Scientist: What surface does this nanobody cover on its target, a sequence from an alphaproteobacterial ammonia monooxygenase?
Target: MTVLFGPFLNVLEGGYMARCPGCDEVHFIPTNPFRYAERPCWDFNGNPDAPTFSPSLLIRTGRAVDPNFVREEGDPPDVCHSFIRDGQWQFCSDSTHHLAGQTVPMLPWSDDE
Starting nanobody: QVQLVESGGGSVQAGGSLRLSCVASGDTSSIKTMGWFRQAPGKEREGVAALSRKTGSTYYADSVKGRFTVSLDNAKNTVYLQMNSLKPEDTALYYCAAGLYSTGNEFWEQLVDYWGQGTQVTVSA

Folding the sequences together gives this model.
Amino acid sequence: MTVLFGPFLNVLEGGYMARCPGCDEVHFIPTNPFRYAERPCWDFNGNPDAPTFSPSLLIRTGRAVDPNFVREEGDPPDVCHSFIRDGQWQFCSDSTHHLAGQTVPMLPWSDDE
Amino acid sequence: QVQLVESGGGSVQAGGSLRLSCVASGDTSSIKTMGWFRQAPGKEREGVAALSRKTGSTYYADSVKGRFTVSLDNAKNTVYLQMNSLKPEDTALYYCAAGLYSTGNEFWEQLVDYWGQGTQVTVSA
Repeated sequence: MTVLFGPFLNVLEGGYMARCPGCDEVHFIPTNPFRYAERPCWDFNGNPDAPTFSPSLLIRTGRAVDPNFVREEGDPPDVCHSFIRDGQWQFCSDSTHHLAGQTVPMLPWSDDE
Repeated sequence: QVQLVESGGGSVQAGGSLRLSCVASGDTSSIKTMGWFRQAPGKEREGVAALSRKTGSTYYADSVKGRFTVSLDNAKNTVYLQMNSLKPEDTALYYCAAGLYSTGNEFWEQLVDYWGQGTQVTVSA
């Protein structure tokens, strides 16, 4: 079971998990440079009620080449580019999901998950 | 509980191909993400490829992008890693990994809930 830090974050070793409403996925945000010395780490304002992480998050995904995978019509290469500021996702317009260019509140984690 | 069993490891010459398989059993309906990690001697374990069962999103490490393909056969609860154009640098112990959260972006080790035992891949020059 994960450990909540305020309503929006779960704590893991070396960073935090947040629910992304654009991707409908979980993003892990590493913040401990001693644990991740060769990987980018984010600055976190330490405020669980209004999280800010710096700099932006840029996530690129590709679809697997799977003979059984059925690609949906219009599936582009997935890009999720965002800032997390004051407890809100600020999605950049180059994101390829439905919240591109929009600012929305972070999603609370639920114990009924 | 979930059990993961890898197969398909072995030795191959540089430029060759290999296909790893990982069969999941147990309470597999709870798994949202499946993928592969590897650990070379003297190095930390790193994510190689992952696929979200929820969203269909995939992740590939930059070092394998274009050469490796992750895929899933839901009927067999089996995830595959097709490894083409293999290099000596791909030599490692490859682990199947499964997670309860959908994270088809970079599949961080901290998000893995179940591990396989690993299967060795050796690529000779």

Colleague: It covers target strands and neighboring loops, with acidic Asp24 and Glu25, hydrophobic Val26, Phe28 and Ile59, and basic Arg39. The binder reaches them through CDR2 and CDR3. Numbering is sequential along each chain, not an antibody scheme. All structures and binding outcomes here are computed, and none has been measured.

Scientist: Take the best design so far as the reference. Does a variant with Thr55 to His, Phe107 to Tyr and Gln110 to Tyr outperform it?

Colleague: Yes, it is predicted to, and it becomes the reference. In CDR2, Thr55 hydrogen-bonds to the target's Glu25, whereas His55 bonds to Asp24 and rests against both. In CDR3, Tyr107 meets the target's Pro30 and Ile59, where phenylalanine has no steady contact. Tyr110 keeps glutamine's packing against Phe28 and Tyr36, loses Leu12, and moves its hydrogen bond from Tyr36 to Arg39. No mutation can be credited alone.

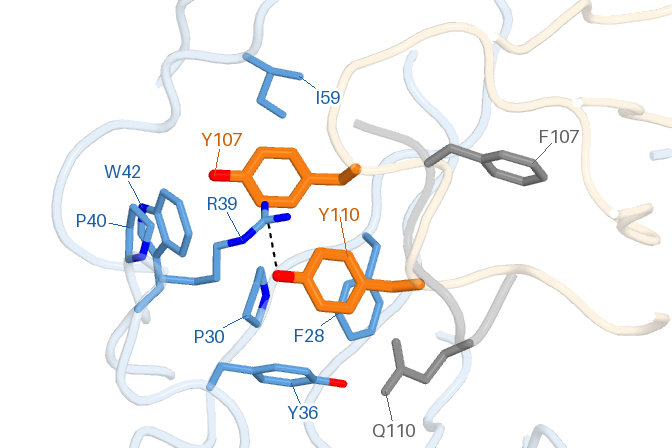
Gln110 to Tyr and Phe107 to Tyr near the target's Phe28, Pro30, Tyr36 and Arg39, with old side chains gray, new ones orange and target residues blue. Here and below, any dashes link polar atoms that lie close in one sampled model; the text follows the consensus of the predictions, so the two can differ.

Scientist: If I introduce Tyr107 to Met, does binding go down?

Colleague: No, predicted binding holds steady, and the reference keeps tyrosine. Methionine covers the target's Pro30 and Ile59 too, and adds Phe28, suggesting that this hydrophobic patch does not require a ring.

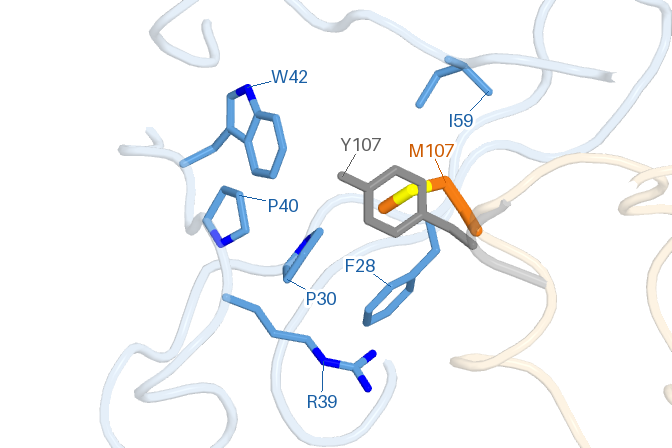
Tyr107 to Met near the target's Phe28, Pro30 and Ile59.

Scientist: How does Asn105 to Gln, in CDR3, compare in affinity?

Colleague: It falls far short of the reference in the prediction. Asparagine bonds to the target's Val26 backbone and sits against Ile59 and Thr61. The longer glutamine bonds to Phe28's backbone instead, and the binder's Glu106 loses its backbone bond with the target's Arg60. The extra length probably disturbs the loop's fit.

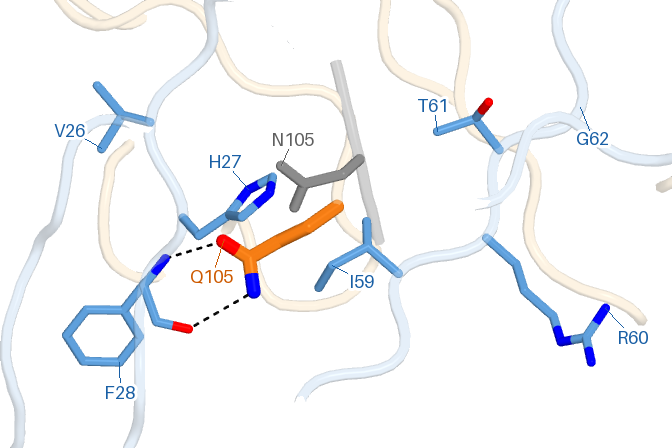
Asn105 to Gln near the target's Val26, Phe28 and Ile59.

Scientist: Does Ser52 to Asn with His55 to Ser and Asn105 to Asp outperform the reference?

Colleague: No, it is predicted to underperform badly, with no reliable placement on the target. In the reference, Ser52 in CDR2 bonds to the target's Glu25, and His55 to Asp24. Aspartate adds negative charge near this acidic stretch, but any of the mutations could be responsible.

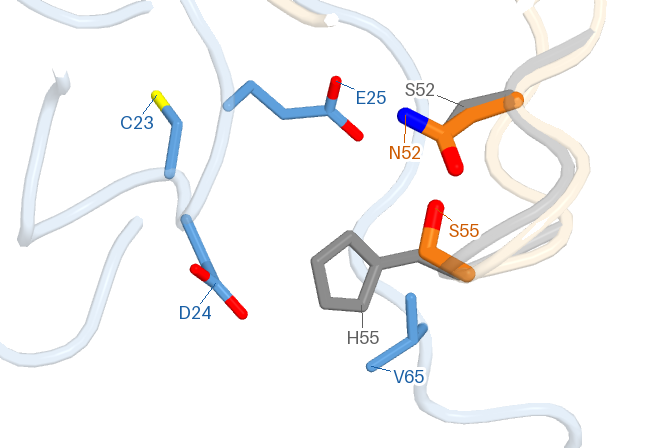
His55 to Ser and Ser52 to Asn, laid onto the earlier pose, near the target's Asp24 and Glu25.

Scientist: With Gly104 to Lys, does binding go down?

Colleague: Yes, predicted binding drops sharply, and the pose becomes uncertain. This CDR3 glycine uses its backbone to bond with the target's Glu25 and Gly62. So close an approach probably leaves little room for a side chain.

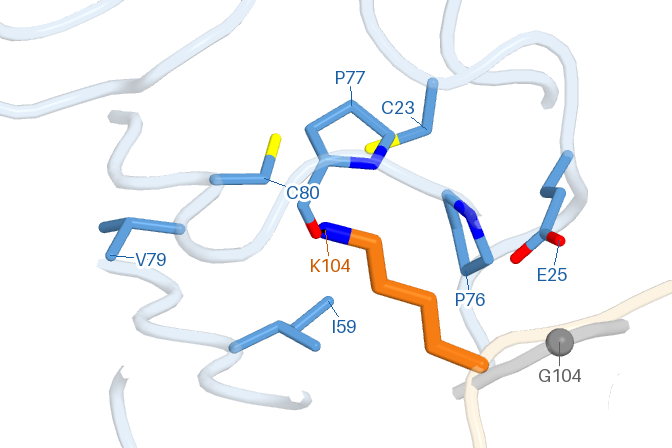
Gly104 to Lys near the target's Cys23, Glu25 and Ile59.

Scientist: How does Ser52 to Arg with Gly104 to Asn and Tyr110 to Phe compare?

Colleague: Its computed affinity falls far short, without a dependable pose. It enlarges a serine that bonds to the target's Glu25, replaces that close-fitting glycine, and removes the hydroxyl available to Arg39. Crowding at 104 would fit the lysine result, but is not isolated here.

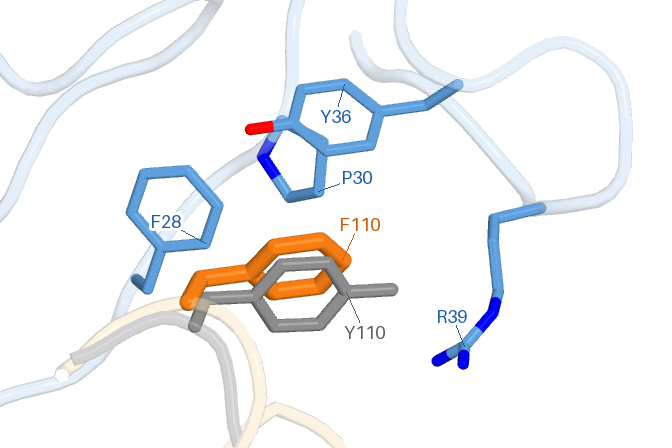
Tyr110 to Phe near the target's Phe28, Tyr36 and Arg39.

Scientist: Does Thr58 to Val with Tyr59 to Glu and Glu109 to Lys outperform the reference?

Colleague: No, it is modelled as much weaker, with no convincing pose. In the reference, CDR2's Thr58 only grazes the target, Tyr59 bonds to and lies against Arg60, and CDR3's Glu109 forms a salt bridge with Arg39. Lysine could repel that arginine, though the causes cannot be separated.

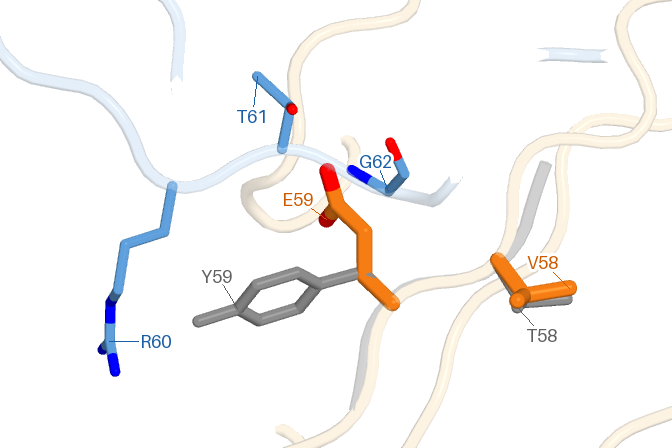
Tyr59 to Glu and Thr58 to Val, laid onto the earlier pose, near the target's Arg60, Thr61 and Gly62.

Scientist: If I introduce Leu100 to Pro, Asn105 to Gly and Asp113 to Ala, does binding go down?

Colleague: Yes, it is expected to drop steeply, and no trustworthy pose emerges. Leu100 and Asp113, both in CDR3, have no steady target contact, but proline could reshape the loop, and glycine removes the side chain that fits against the target's Ile59 and Thr61.

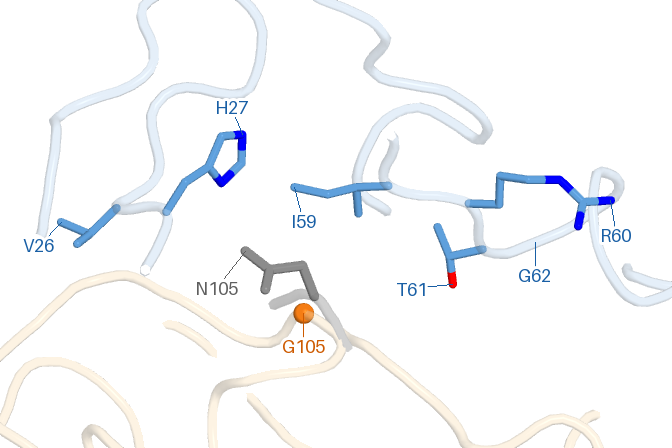
Asn105 to Gly near the target's Val26, Ile59 and Thr61.

Scientist: How does His55 to Trp with Tyr101 to Asp and Tyr110 to Asn compare?

Colleague: It falls far below the reference in predicted affinity, and its placement is unresolved. CDR3's Tyr101 normally covers the target's Met17, Val26 and Trp109, and Tyr110 covers Phe28 and Tyr36. Small polar residues probably fill those patches poorly, and tryptophan may not fit beside Asp24.

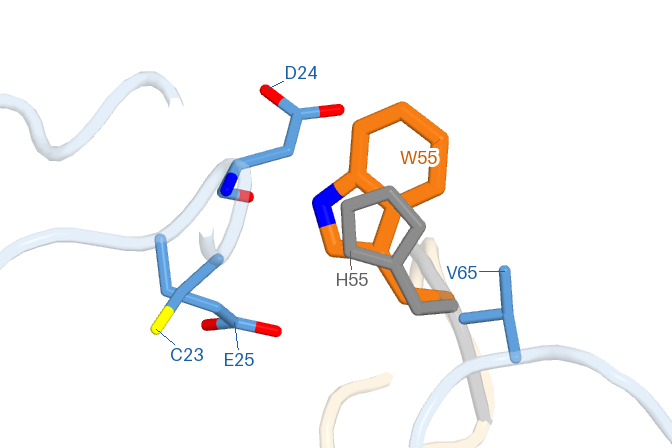
His55 to Trp, laid onto the earlier pose, near the target's Asp24 and Glu25.

Scientist: Does Tyr59 to Trp with Glu106 to Ile and Tyr110 to Phe outperform the reference?

Colleague: No, it underperforms heavily in the prediction, again without a settled pose. The reference holds the target's Arg60 through Tyr59 and through CDR3's Glu106, whose salt bridge isoleucine cannot make. Losing that grip may matter, as may Tyr110's missing hydroxyl.

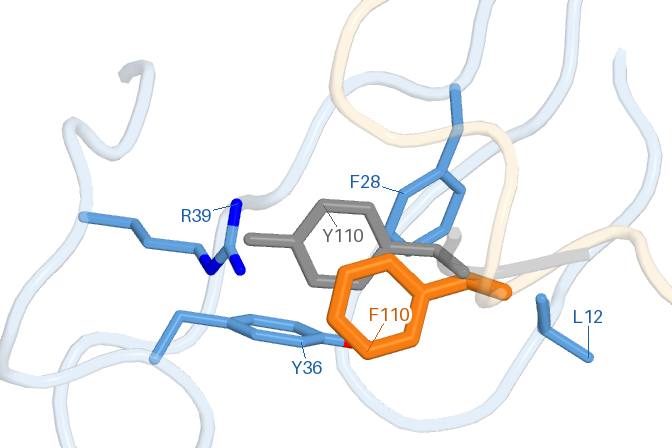
Tyr110 to Phe near the target's Leu12, Phe28, Tyr36 and Arg39.

Scientist: With Ser57 to Arg, in CDR2, does binding go down?

Colleague: No, predicted binding goes up, making this the reference. Serine offers the target's Glu25 a hydrogen bond. Arginine forms a salt bridge with it, bonds to the backbone of Cys23 and Gly62, and lies along Arg63. Its charge and reach appear to suit this site.

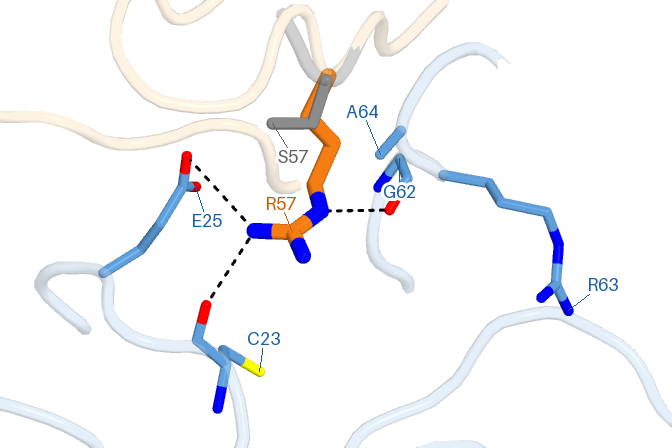
Ser57 to Arg near the target's Cys23, Glu25, Gly62 and Arg63.

Scientist: How does Ser52 to Thr with Gly56 to Leu and Asp113 to Lys compare?

Colleague: It is predicted to outperform the reference, and all three mutations carry forward. Thr52 gives up serine's bond to the target's Glu25, and Lys113 has no steady contact. But CDR2's Leu56 pairs backbones with the target's Val65, which glycine only brushes, and the binder's Lys54 gains a salt bridge with the target's Glu113. Which mutation helps remains open.

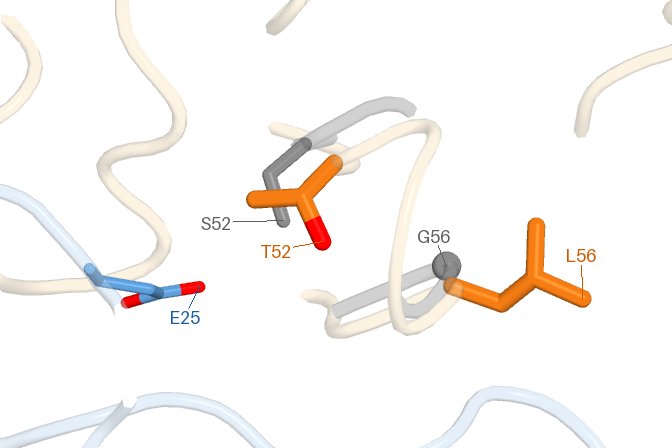
Gly56 to Leu and Ser52 to Thr, with the target's Glu25.

Scientist: Does Tyr110 to Asp outperform this reference?

Colleague: No, it is computed to bind far more weakly. Aspartate forms a salt bridge with the target's Arg35 and bonds to Tyr36, but abandons Phe28 and Arg39. The pose shifts, breaking the binder's links to Val65 and Glu113. The new charge pair apparently cannot replace the ring's broad contact.

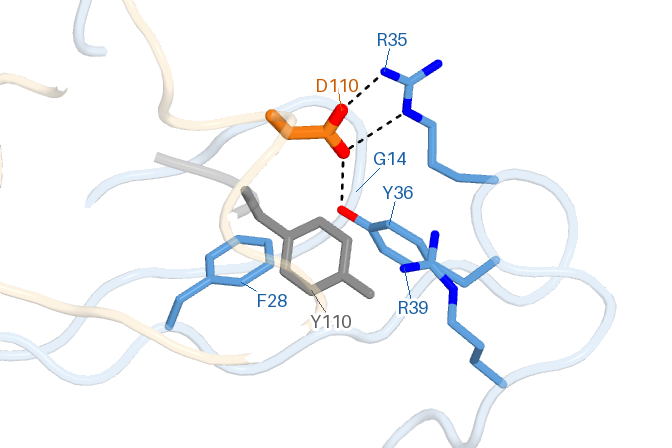
Tyr110 to Asp near the target's Phe28, Arg35, Tyr36 and Arg39.

Scientist: If I introduce Tyr59 to His, does binding go down?

Colleague: Yes, it drops greatly in the prediction. Tyrosine now lies across the target's Arg60, Thr61 and Gly62, while histidine makes no steady contact. The binder's Leu56 and Arg57 lose contacts too, so tyrosine probably helps seat CDR2.

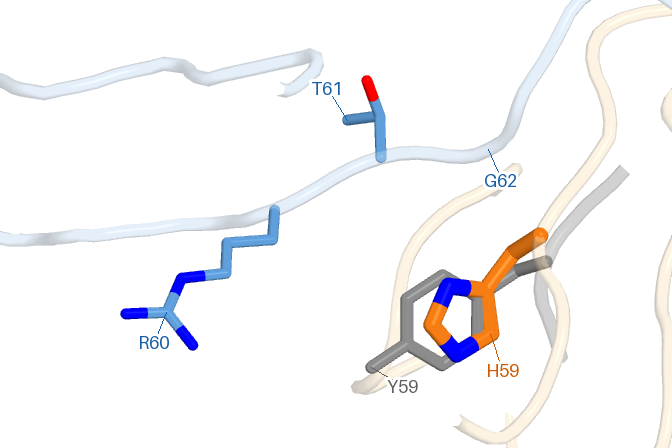
Tyr59 to His near the target's Arg60, Thr61 and Gly62.

Scientist: How does Leu56 to Ile compare?

Colleague: It matches the reference closely in predicted affinity, and leucine stays. Isoleucine rests against the target's Val65 instead of pairing with its backbone, so either contact seems adequate.

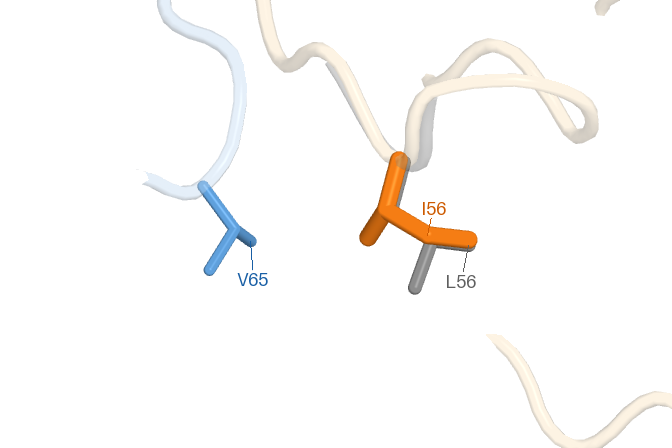
Leu56 to Ile beside the target's Val65.

Scientist: Does Leu56 to Gly with Arg57 to Ser and Asn105 to Gly outperform the reference?

Colleague: No, it is predicted to be far weaker. Gly56 loses the target's Val65, Ser57 reduces the Glu25 salt bridge to a hydrogen bond, and Gly105 leaves Ile59 and Thr61. The earlier arginine gain suggests that reverting it contributes.

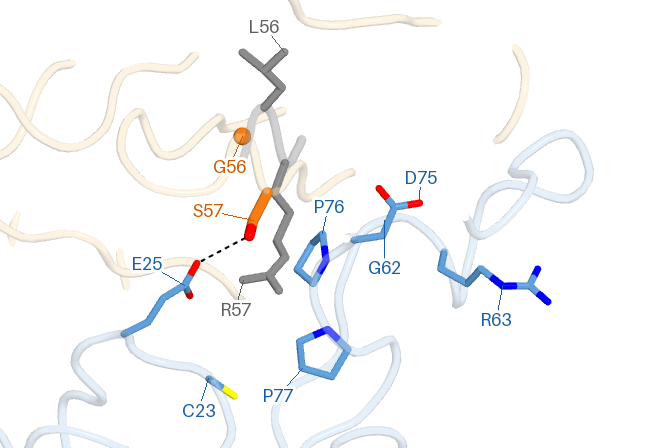
Arg57 to Ser and Leu56 to Gly near the target's Glu25, Gly62, Arg63 and Pro76.

Scientist: Which design is best overall?

Colleague: The reference carrying Thr52, His55, Leu56, Arg57, Tyr107, Tyr110 and Lys113. It is predicted to bind far better than the start, with a confidently modelled interface.
Final nanobody: QVQLVESGGGSVQAGGSLRLSCVASGDTSSIKTMGWFRQAPGKEREGVAALTRKHLRTYYADSVKGRFTVSLDNAKNTVYLQMNSLKPEDTALYYCAAGLYSTGNEYWEYLVKYWGQGTQVTVSA

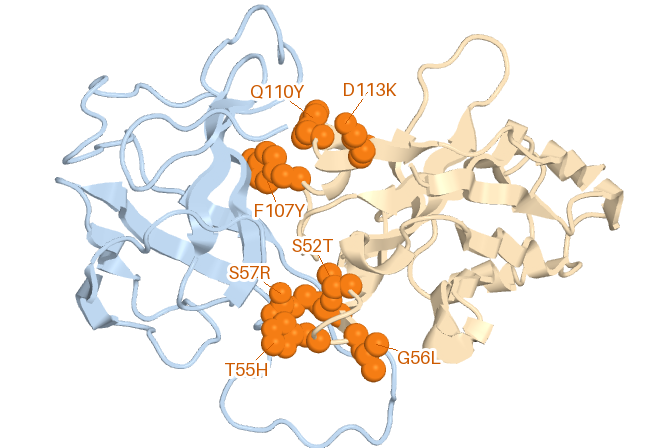
The final complex, with the target pale blue, the binder pale orange and side chains that differ from the start as orange spheres.

Scientist: What does this target want from a binder?

Colleague: The predictions favor positive or hydrogen-bonding CDR2 side chains facing the target's Asp24 and Glu25: most clearly Arg57, alongside Lys54 and His55. They favor the binder's Tyr59 over the target's Arg60 to Gly62, and accept leucine or isoleucine at 56.

In CDR3, they favor Gly104 and Asn105 for a close fit, and Tyr110 against the target's Phe28, Tyr36 and Arg39, with tyrosine or methionine at 107. The binder's Tyr101 covers a hydrophobic patch and Glu106 pairs with a target arginine, though neither is tested alone. Avoid bulk at 104, a longer side chain at 105, and trading the tyrosines at 59 or 110 for smaller polar residues, even when a new salt bridge is on offer.